The target is an OmpA-like domain-containing protein from Burkholderiaceae.

Target sequence: MTILARAISVAIWSCLSISMSSTACTVSEDLLDNAPFNSDVIPNEDRIKIAEMVIRARQWPDAGIRGIVTTSAYIGEANPQALAQRRAANLKEYLIQLGVRSENIWSDTHIISKPYPKDSAGYEGYLQIGLTLVPFCNDGCRHLCSDPHITPTSRALR

Starting binder sequence: MTEEQREALAKEVLEKAREEAGVTPEDLDPDHYILVFVPGPEPGRYTAYLFKGKELLFRREVKV

Folding the sequences together gives this model.
């Protein structure tokens, strides 16, 4: 009893330890892409990608879908504040049509003064269309990090 | 962003949430929150979102 109870306690304690950064993860679906100059239209190519993102996010077991809309306008676009806001509204409306609840959609808008230089991930341009889908759960969604059918975006401690 | 950078930024954001926004130690139970980094308008800049369930507890721009 005592040796087995201590061994069980050590194993449970070790499993509950958060001192190692590899025990947590991030699960997300991400899009960052360019919009046509002066247009608030979400390109059809991006609409297809977004639908695929939502389809994959629906496969997250026991989790809701949260949307984070981050749209922008370049300062040289016409009425850039209003344009960024129209892009956000259009993207949010499309997410709602795809079945993401409106109360689970957050949006931010930005005005950009210069293009995004090409980075190691291949991003370049003004990148006015940004969308991140993340799960939400009562337990911080830790069960997704151990699910063999889920590929996390990051294994870093959150 | 690298895994190491993400971990460092996460620690910074959680500390700032406690210091600046009054987020409680109970809110920072790792079983109950989600922390998300969304790329901002410049390379190396992100917006961190700290959620507990449906509630946004803290939002902060960060830089690697």
């Amino acid at each position: 009893m005592t040796i087995l109870a201590r061994a069980i306690s050590v194993a449970i304690w070790s499993c509950l330890s958060i001192s190692m950064s590899s025990t947590a993860c991030t699960v997300s679906e991400d899009l960052l892409d360019n919009a046509p100059f002066n247009s608030d239209v979400i390109p059809n190519e991006d609409r297809i990608k977004i639908a695929e993102m939502v389809i994959r996010a629906r496969q997250w077991p026991d989790a809701g879908i949260r949307g984070i809309v981050t749209t922008s306008a370049y300062i040289g676009e016409a009425n850039p504040q209003a344009l960024a806001q129209r892009r956000a509204a259009n993207l949010k409306e499309y997410l709602i049509q795809l079945g993401v609840r409106s109360e689970n959609i957050w949006s931010d808008t930005h005005i950009i003064s210069k293009p995004y230089p090409k980075d190691s991930a291949g991003y370049e341009g003004y990148l006015q269309i940004g969308l991140t889908l993340v799960p939400f759960c009562n337990d911080g969604c830790r069960h997704l990090c151990s699910d063999p059918h889920i590929t996390p975006t990051s294994r870093a401690l959150r | 962003m690298t895994e190491e950078q993400r971990e460092a930024l996460a620690k910074e954001v959680l500390e700032k949430a406690r210091e600046e926004a009054g987020v409680t130690p109970e809110d920072l139970d790792p079983d109950h929150y989600i922390l998300v980094f969304v790329p901002g308008p410049e390379p190396g800049r992100y917006t961190a979102y700290l959620f507990k369930g449906k509630e946004l507890l803290f939002r902060r721009e960060v830089k690697v």

All structures and binding outcomes described here are computational predictions, and none has been tested by experiment.

## Design 1: P41N, Y49N

The starting binder, the first template, receives P41N and Y49N. Its loop residue P41 rests against target H110, while Y49, on the second strand, contacts target I68 and hydrogen-bonds to D108. Computed binding goes down sharply. No reliable pose emerges, but two small polar side chains plausibly cannot replace the packing of two rings.

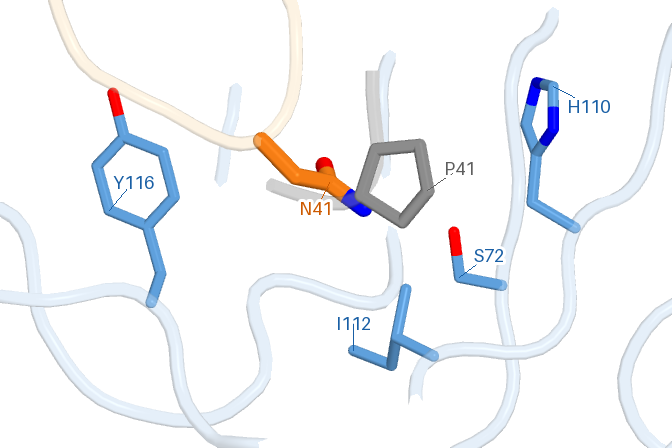
P41N near target S72, H110 and I112, with the old side chain gray, the new one orange and target residues blue. In every panel, a dashed line is a polar contact in that particular model; the description keeps to bonds found in a majority of the models.

## Design 2: P41L, R59F

P41L replaces the same proline, and R59F removes a third-strand salt bridge to target D108. This design is predicted to bind much more weakly. Its placement is uncertain, so lost charge pairing and a looser loop remain only possible causes.

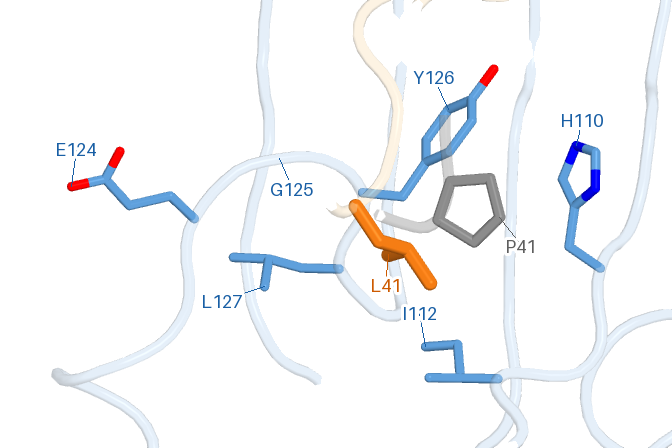
P41L beside target H110, I112 and L127.

## Design 3: V38I, P39V, G44E

V38I enlarges a first-strand valine lying against target I68, T70 and T132. P39V replaces a proline grazing target L32, and G44E a loop glycine without a stable partner. The combination underperforms in silico. With no dependable model of the complex, contacts cannot explain why.

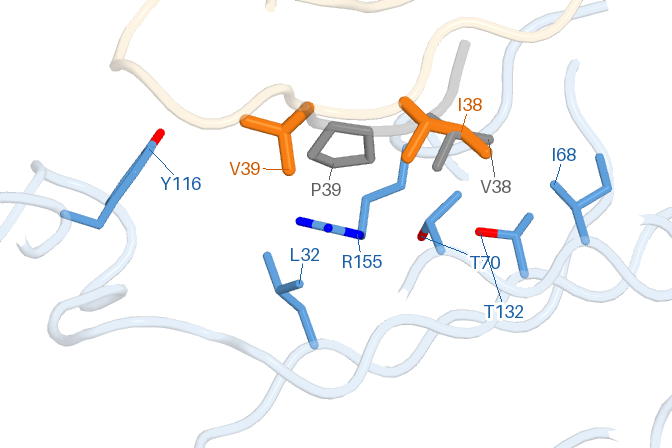
V38I and P39V with target L32, I68, T70 and T132.

## Design 4: P39K, G40L, K54E

P39K and G40L alter residues that only brush target L32 and Y116, respectively. K54E reverses the charge of a loop lysine touching target F136 near R101. Computed binding goes up markedly, and this design becomes the template. K39 now packs against target L32 and L40 against target H110, while E54 retains the F136 contact. Better packing and relief of repulsion from target R101 may both contribute.

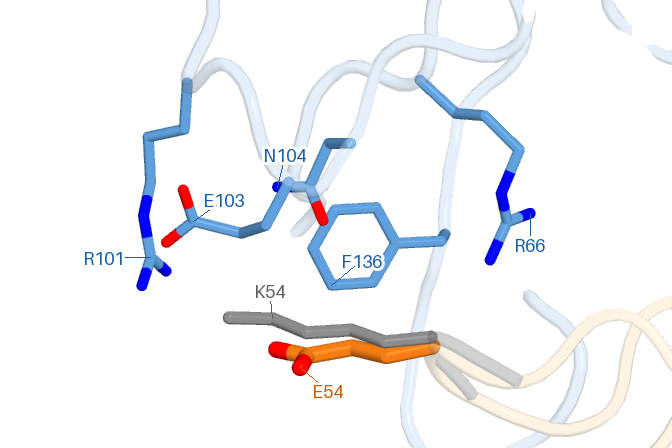
K54E near target R101 and F136.

## Design 5: D31E, I34G

D31E lengthens a loop residue that forms a salt bridge with target R142 and a backbone hydrogen bond with G140. I34G removes a first-strand side chain touching target G140 and C141. The design is predicted to bind more tightly, and both mutations are carried forward. E31 preserves the aspartate's interactions, G34 only grazes target R158, and binder K39 gains contacts with target Y116 and Y123. The benefit may therefore come indirectly, from small adjustments in fit.

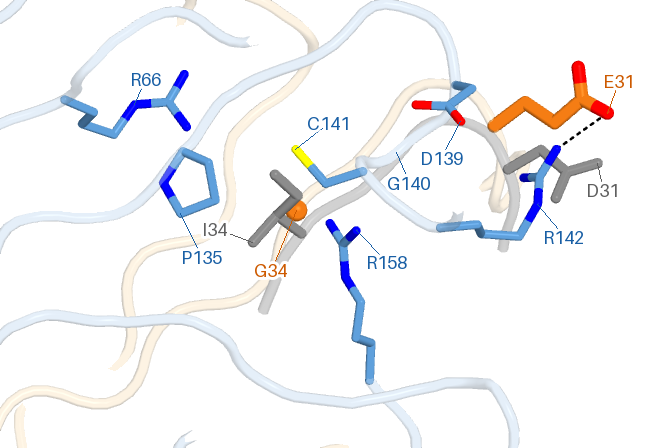
D31E and I34G beside target G140, C141, R142 and R158.

## Design 6: E3A, L56M

E3A truncates a helix residue that contacts target R155 and A156 and hydrogen-bonds to the R155 backbone. L56M replaces a third-strand leucine against target W106. By the score, the result is far inferior. M56 still meets that tryptophan, but A3 scarcely reaches target A156, and binder Y33 and K39 lose hydrogen bonds. Weaker anchoring of the helix is a plausible cause.

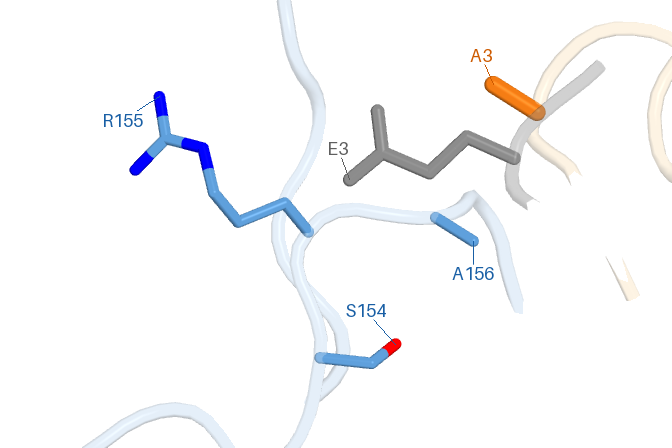
E3A alongside target S154, R155 and A156.

## Design 7: E3Q, Y33L, E61Q

E3Q neutralizes the glutamate bonded to target R155. Y33L changes a loop residue whose backbone bonds to target R158, and E61Q a third-strand residue skimming target H110. Computed binding goes down. The binder shifts, with Q3 bonding to the backbone of target S21 and L33 touching target L16, while Q61 remains marginal. Binder R59 loses its salt bridge to target D108, which the new contacts apparently do not repay.

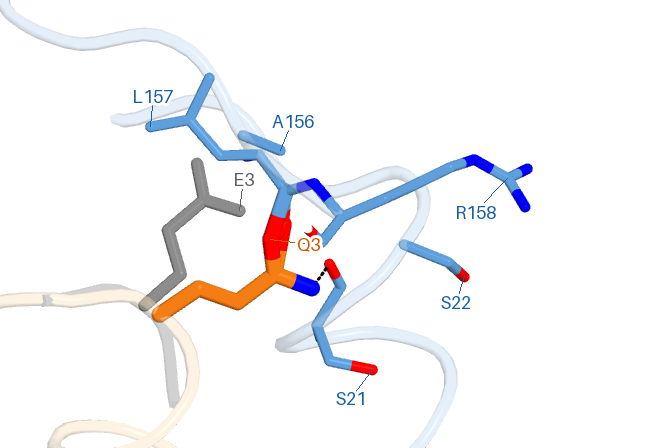
E3Q with target S21, S22 and A156, the old binder superimposed on the new pose.

## Design 8: V38G, F51N

V38G strips away the side chain touching target I68 and T132, and F51N replaces a second-strand ring lying against target R66, I68 and W106. The design underperforms severely in silico. No trustworthy pose is found, probably because both mutations withdraw nonpolar surface from around target I68.

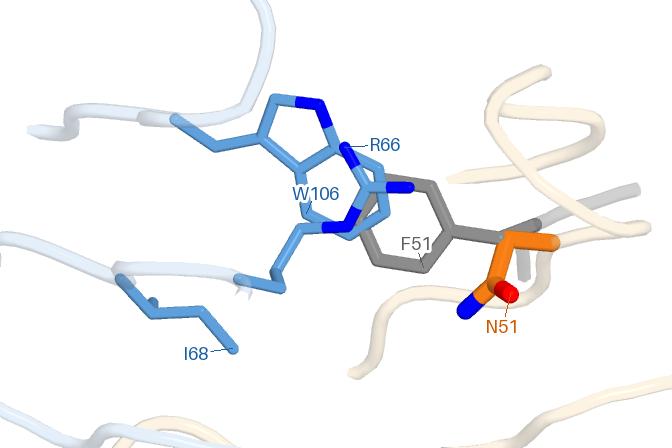
F51N facing target R66, I68 and W106.

## Design 9: G34Q, Y49W

G34Q restores a side chain where glycine only grazes target R158, and Y49W enlarges the ring on target I68. Predicted to bind more tightly, this design becomes the template. Q34 contacts target V134 and hydrogen-bonds to R66 and the P135 backbone, while W49 spans target I68, W106 and D108. Binder P41 and E42 engage target H110, although K39 releases target Y116 and Y123. Both the broader ring and the amide's hydrogen bonds may help.

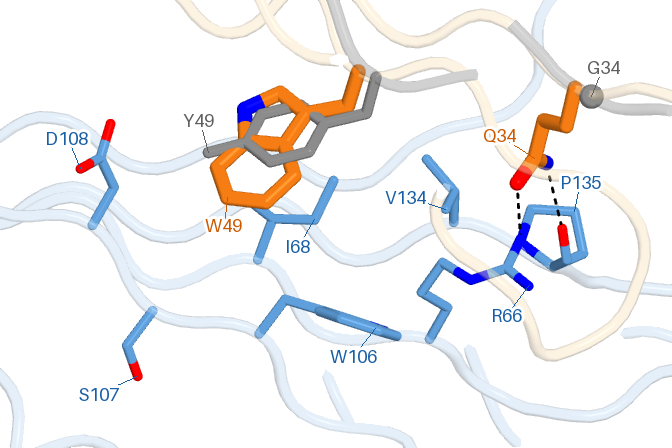
Y49W and G34Q among target R66, I68, W106, D108, V134 and P135.

## Design 10: E42G, R45E

E42G removes a loop side chain that packs and hydrogen-bonds with target H110, and R45E reverses a second-strand charge just within reach of that histidine. Computed binding is essentially unchanged, and the template stays. Neither new residue makes firm contact, but binder P43 now meets target Y116. The bond to the histidine seems dispensable, or its loss is offset.

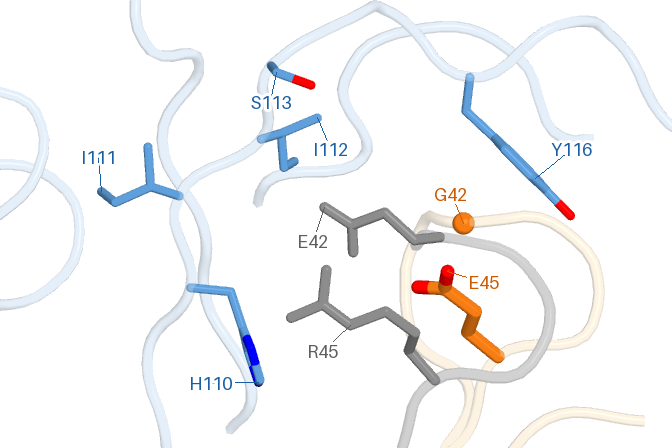
E42G and R45E near target H110 and Y116.

## Design 11: R6L, L40A

R6L replaces a helix arginine loosely touching target T26, S154 and L157, while L40A shortens the leucine on target H110. The pair is predicted to bind more weakly. L6 has no lasting contact, and A40 hardly reaches the histidine. The pose shifts, and binder E3 loses its hold on target R155 and A156. These losses seem to outweigh a new salt bridge from binder E54 to target R101.

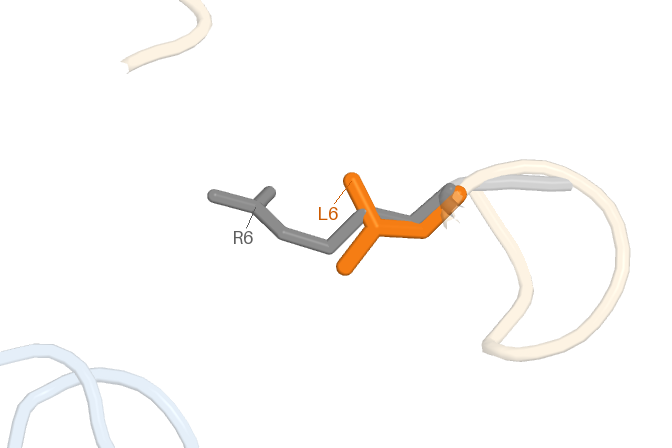
R6L, with the old binder overlaid on the new pose and no target residue near enough to draw.

## Design 12: P30A, P43S, F51Y

P30A and P43S replace loop prolines, the first brushing target G140 and the second lacking a steady partner. F51Y adds a hydroxyl to the ring against target R66, I68 and W106. The design is inferior by the score. Y51 keeps those neighbors and A30 and S43 remain peripheral, but binder Q34 leaves target V134 and binder R59 loses its salt bridge. The hydroxyl or greater loop flexibility could be responsible.

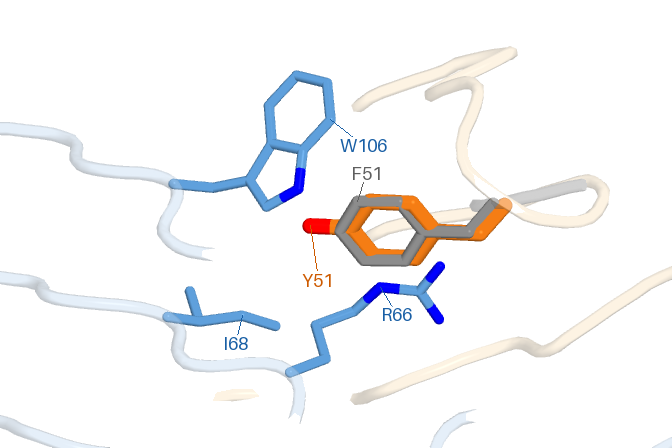
F51Y against target R66, I68 and W106.

## Design 13: K39F, E61L

K39F puts a ring where lysine contacts target L32, and E61L replaces the glutamate skimming target H110. Computed binding goes down. F39 keeps the lysine's partner, L61 finds none, and binder P41 and E42 disengage from target H110. The added hydrophobicity apparently buys little packing and may disturb the loop.

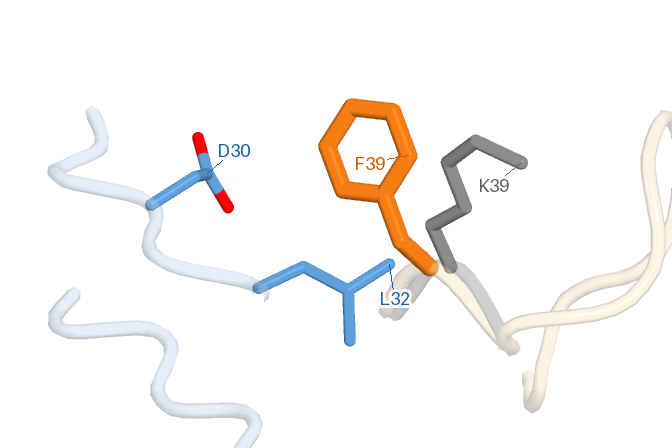
K39F beside target D30 and L32.

## Design 14: V36M, P41H

V36M lengthens a first-strand residue on target I68 and V134, and P41H replaces the proline nestled among target H110, I112 and L127. In silico, this design underperforms. M36 keeps both partners, while H41 trades target L127 for S72. Binder Q34 loses target V134 and binder E42 loses target H110, suggesting that the larger residues displace their neighbors.

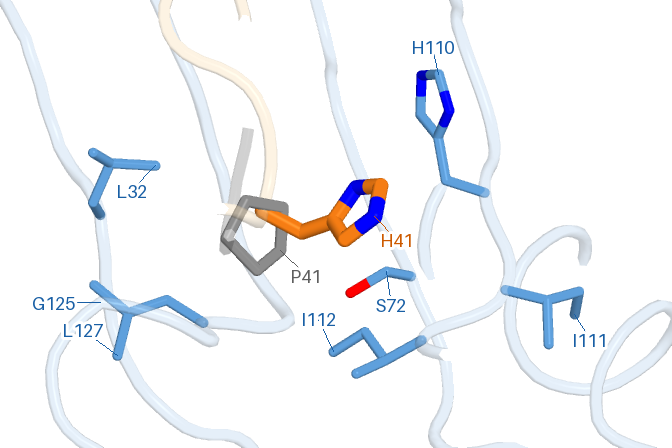
P41H among target S72, H110, I112 and L127.

## Design 15: Q34K, E42Q, F51M

Q34K replaces the amide bonded to target R66 and P135, E42Q neutralizes the glutamate on target H110, and F51M removes the ring against target R66, I68 and W106. The design is on a par with the template by the score and is not adopted. K34 and Q42 make only glancing contacts, but M51 packs against target W106 and V134, and binder K39 regains target Y116 and Y123. These gains may balance the losses.

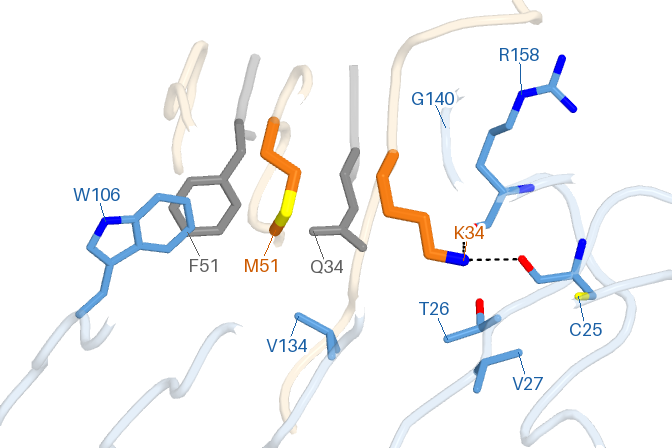
Q34K and F51M with target C25, V27, W106, V134 and G140.

## Design 16: L35P, V38A

L35P replaces a first-strand leucine grazing target R158, and V38A trims the valine on target I68 and T132. Weaker binding is predicted. P35 makes no stable contact, A38 only skims the surface, and binder V36 loses target I68. Reduced packing is a likely cause, and proline, lacking a backbone amide hydrogen, may also distort the strand.

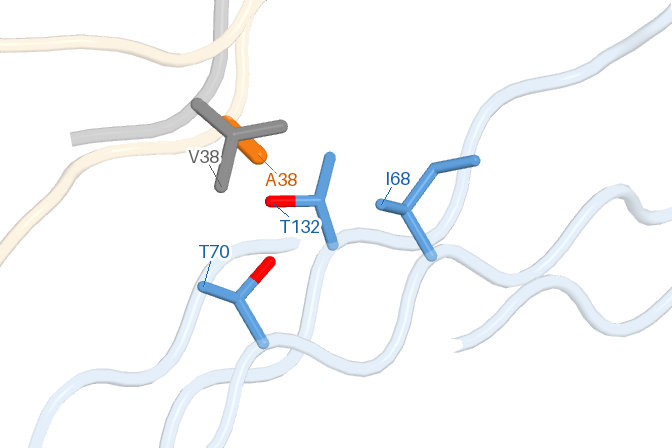
V38A opposite target I68, T70 and T132.

## Design 17: V38L, P41R

V38L enlarges that same valine, and P41R introduces a long, charged side chain where proline meets target H110, I112 and L127. Computed binding goes down steeply. L38 retains target I68 and T132, but R41 lies against target Y123, and the binder shifts, losing contacts made by its E3, Q34 and K39. Arginine probably fits the proline's site poorly, although leucine may share the cost.

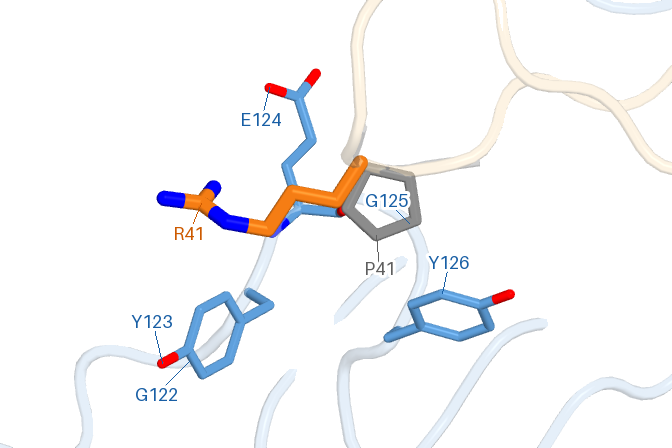
P41R near target Y123 and E124, with the old binder superimposed on the new pose.

## What the predictions favor

The best design overall is design 9, which carries D31E, I34Q, P39K, G40L, Y49W and K54E relative to the starting binder. It is predicted to bind much more tightly than that binder, through a confidently modelled interface.

Final binder sequence: MTEEQREALAKEVLEKAREEAGVTPEDLDPEHYQLVFVKLPEPGRYTAWLFKGEELLFRREVKV

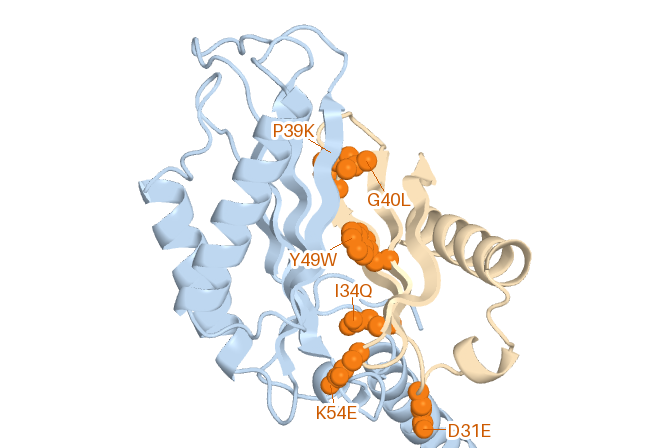
The final complex, with the target pale blue, the binder pale orange and side chains that differ from the start as orange spheres.

Because mutations always come in combination, preferences at single positions are inferences. The predictions favor a nonpolar binder face over target I68, W106, T132 and V134, formed by compact valines at 36 and 38, tryptophan at 49, phenylalanine at 51 and leucine at 56. Methionine at 51 appears tolerable in one combination. Beside this face, binder K39 meets target L32, while binder L40 and P41 cover target H110.

Around this core, the predictions favor complementary polar groups: binder E3 at the backbone of target R155, an acid at binder position 31 facing target R142, and binder R59 facing target D108. Glutamate at binder position 54 avoids a like charge near target R101. The hydrogen bonds of binder Q34 and E42 seem replaceable when other contacts compensate.

The binder changes to avoid are replacing E3 or P41, shrinking or enlarging V38, and placing small polar residues at 49 or 51. Every design containing one of these is predicted to bind more weakly than its template.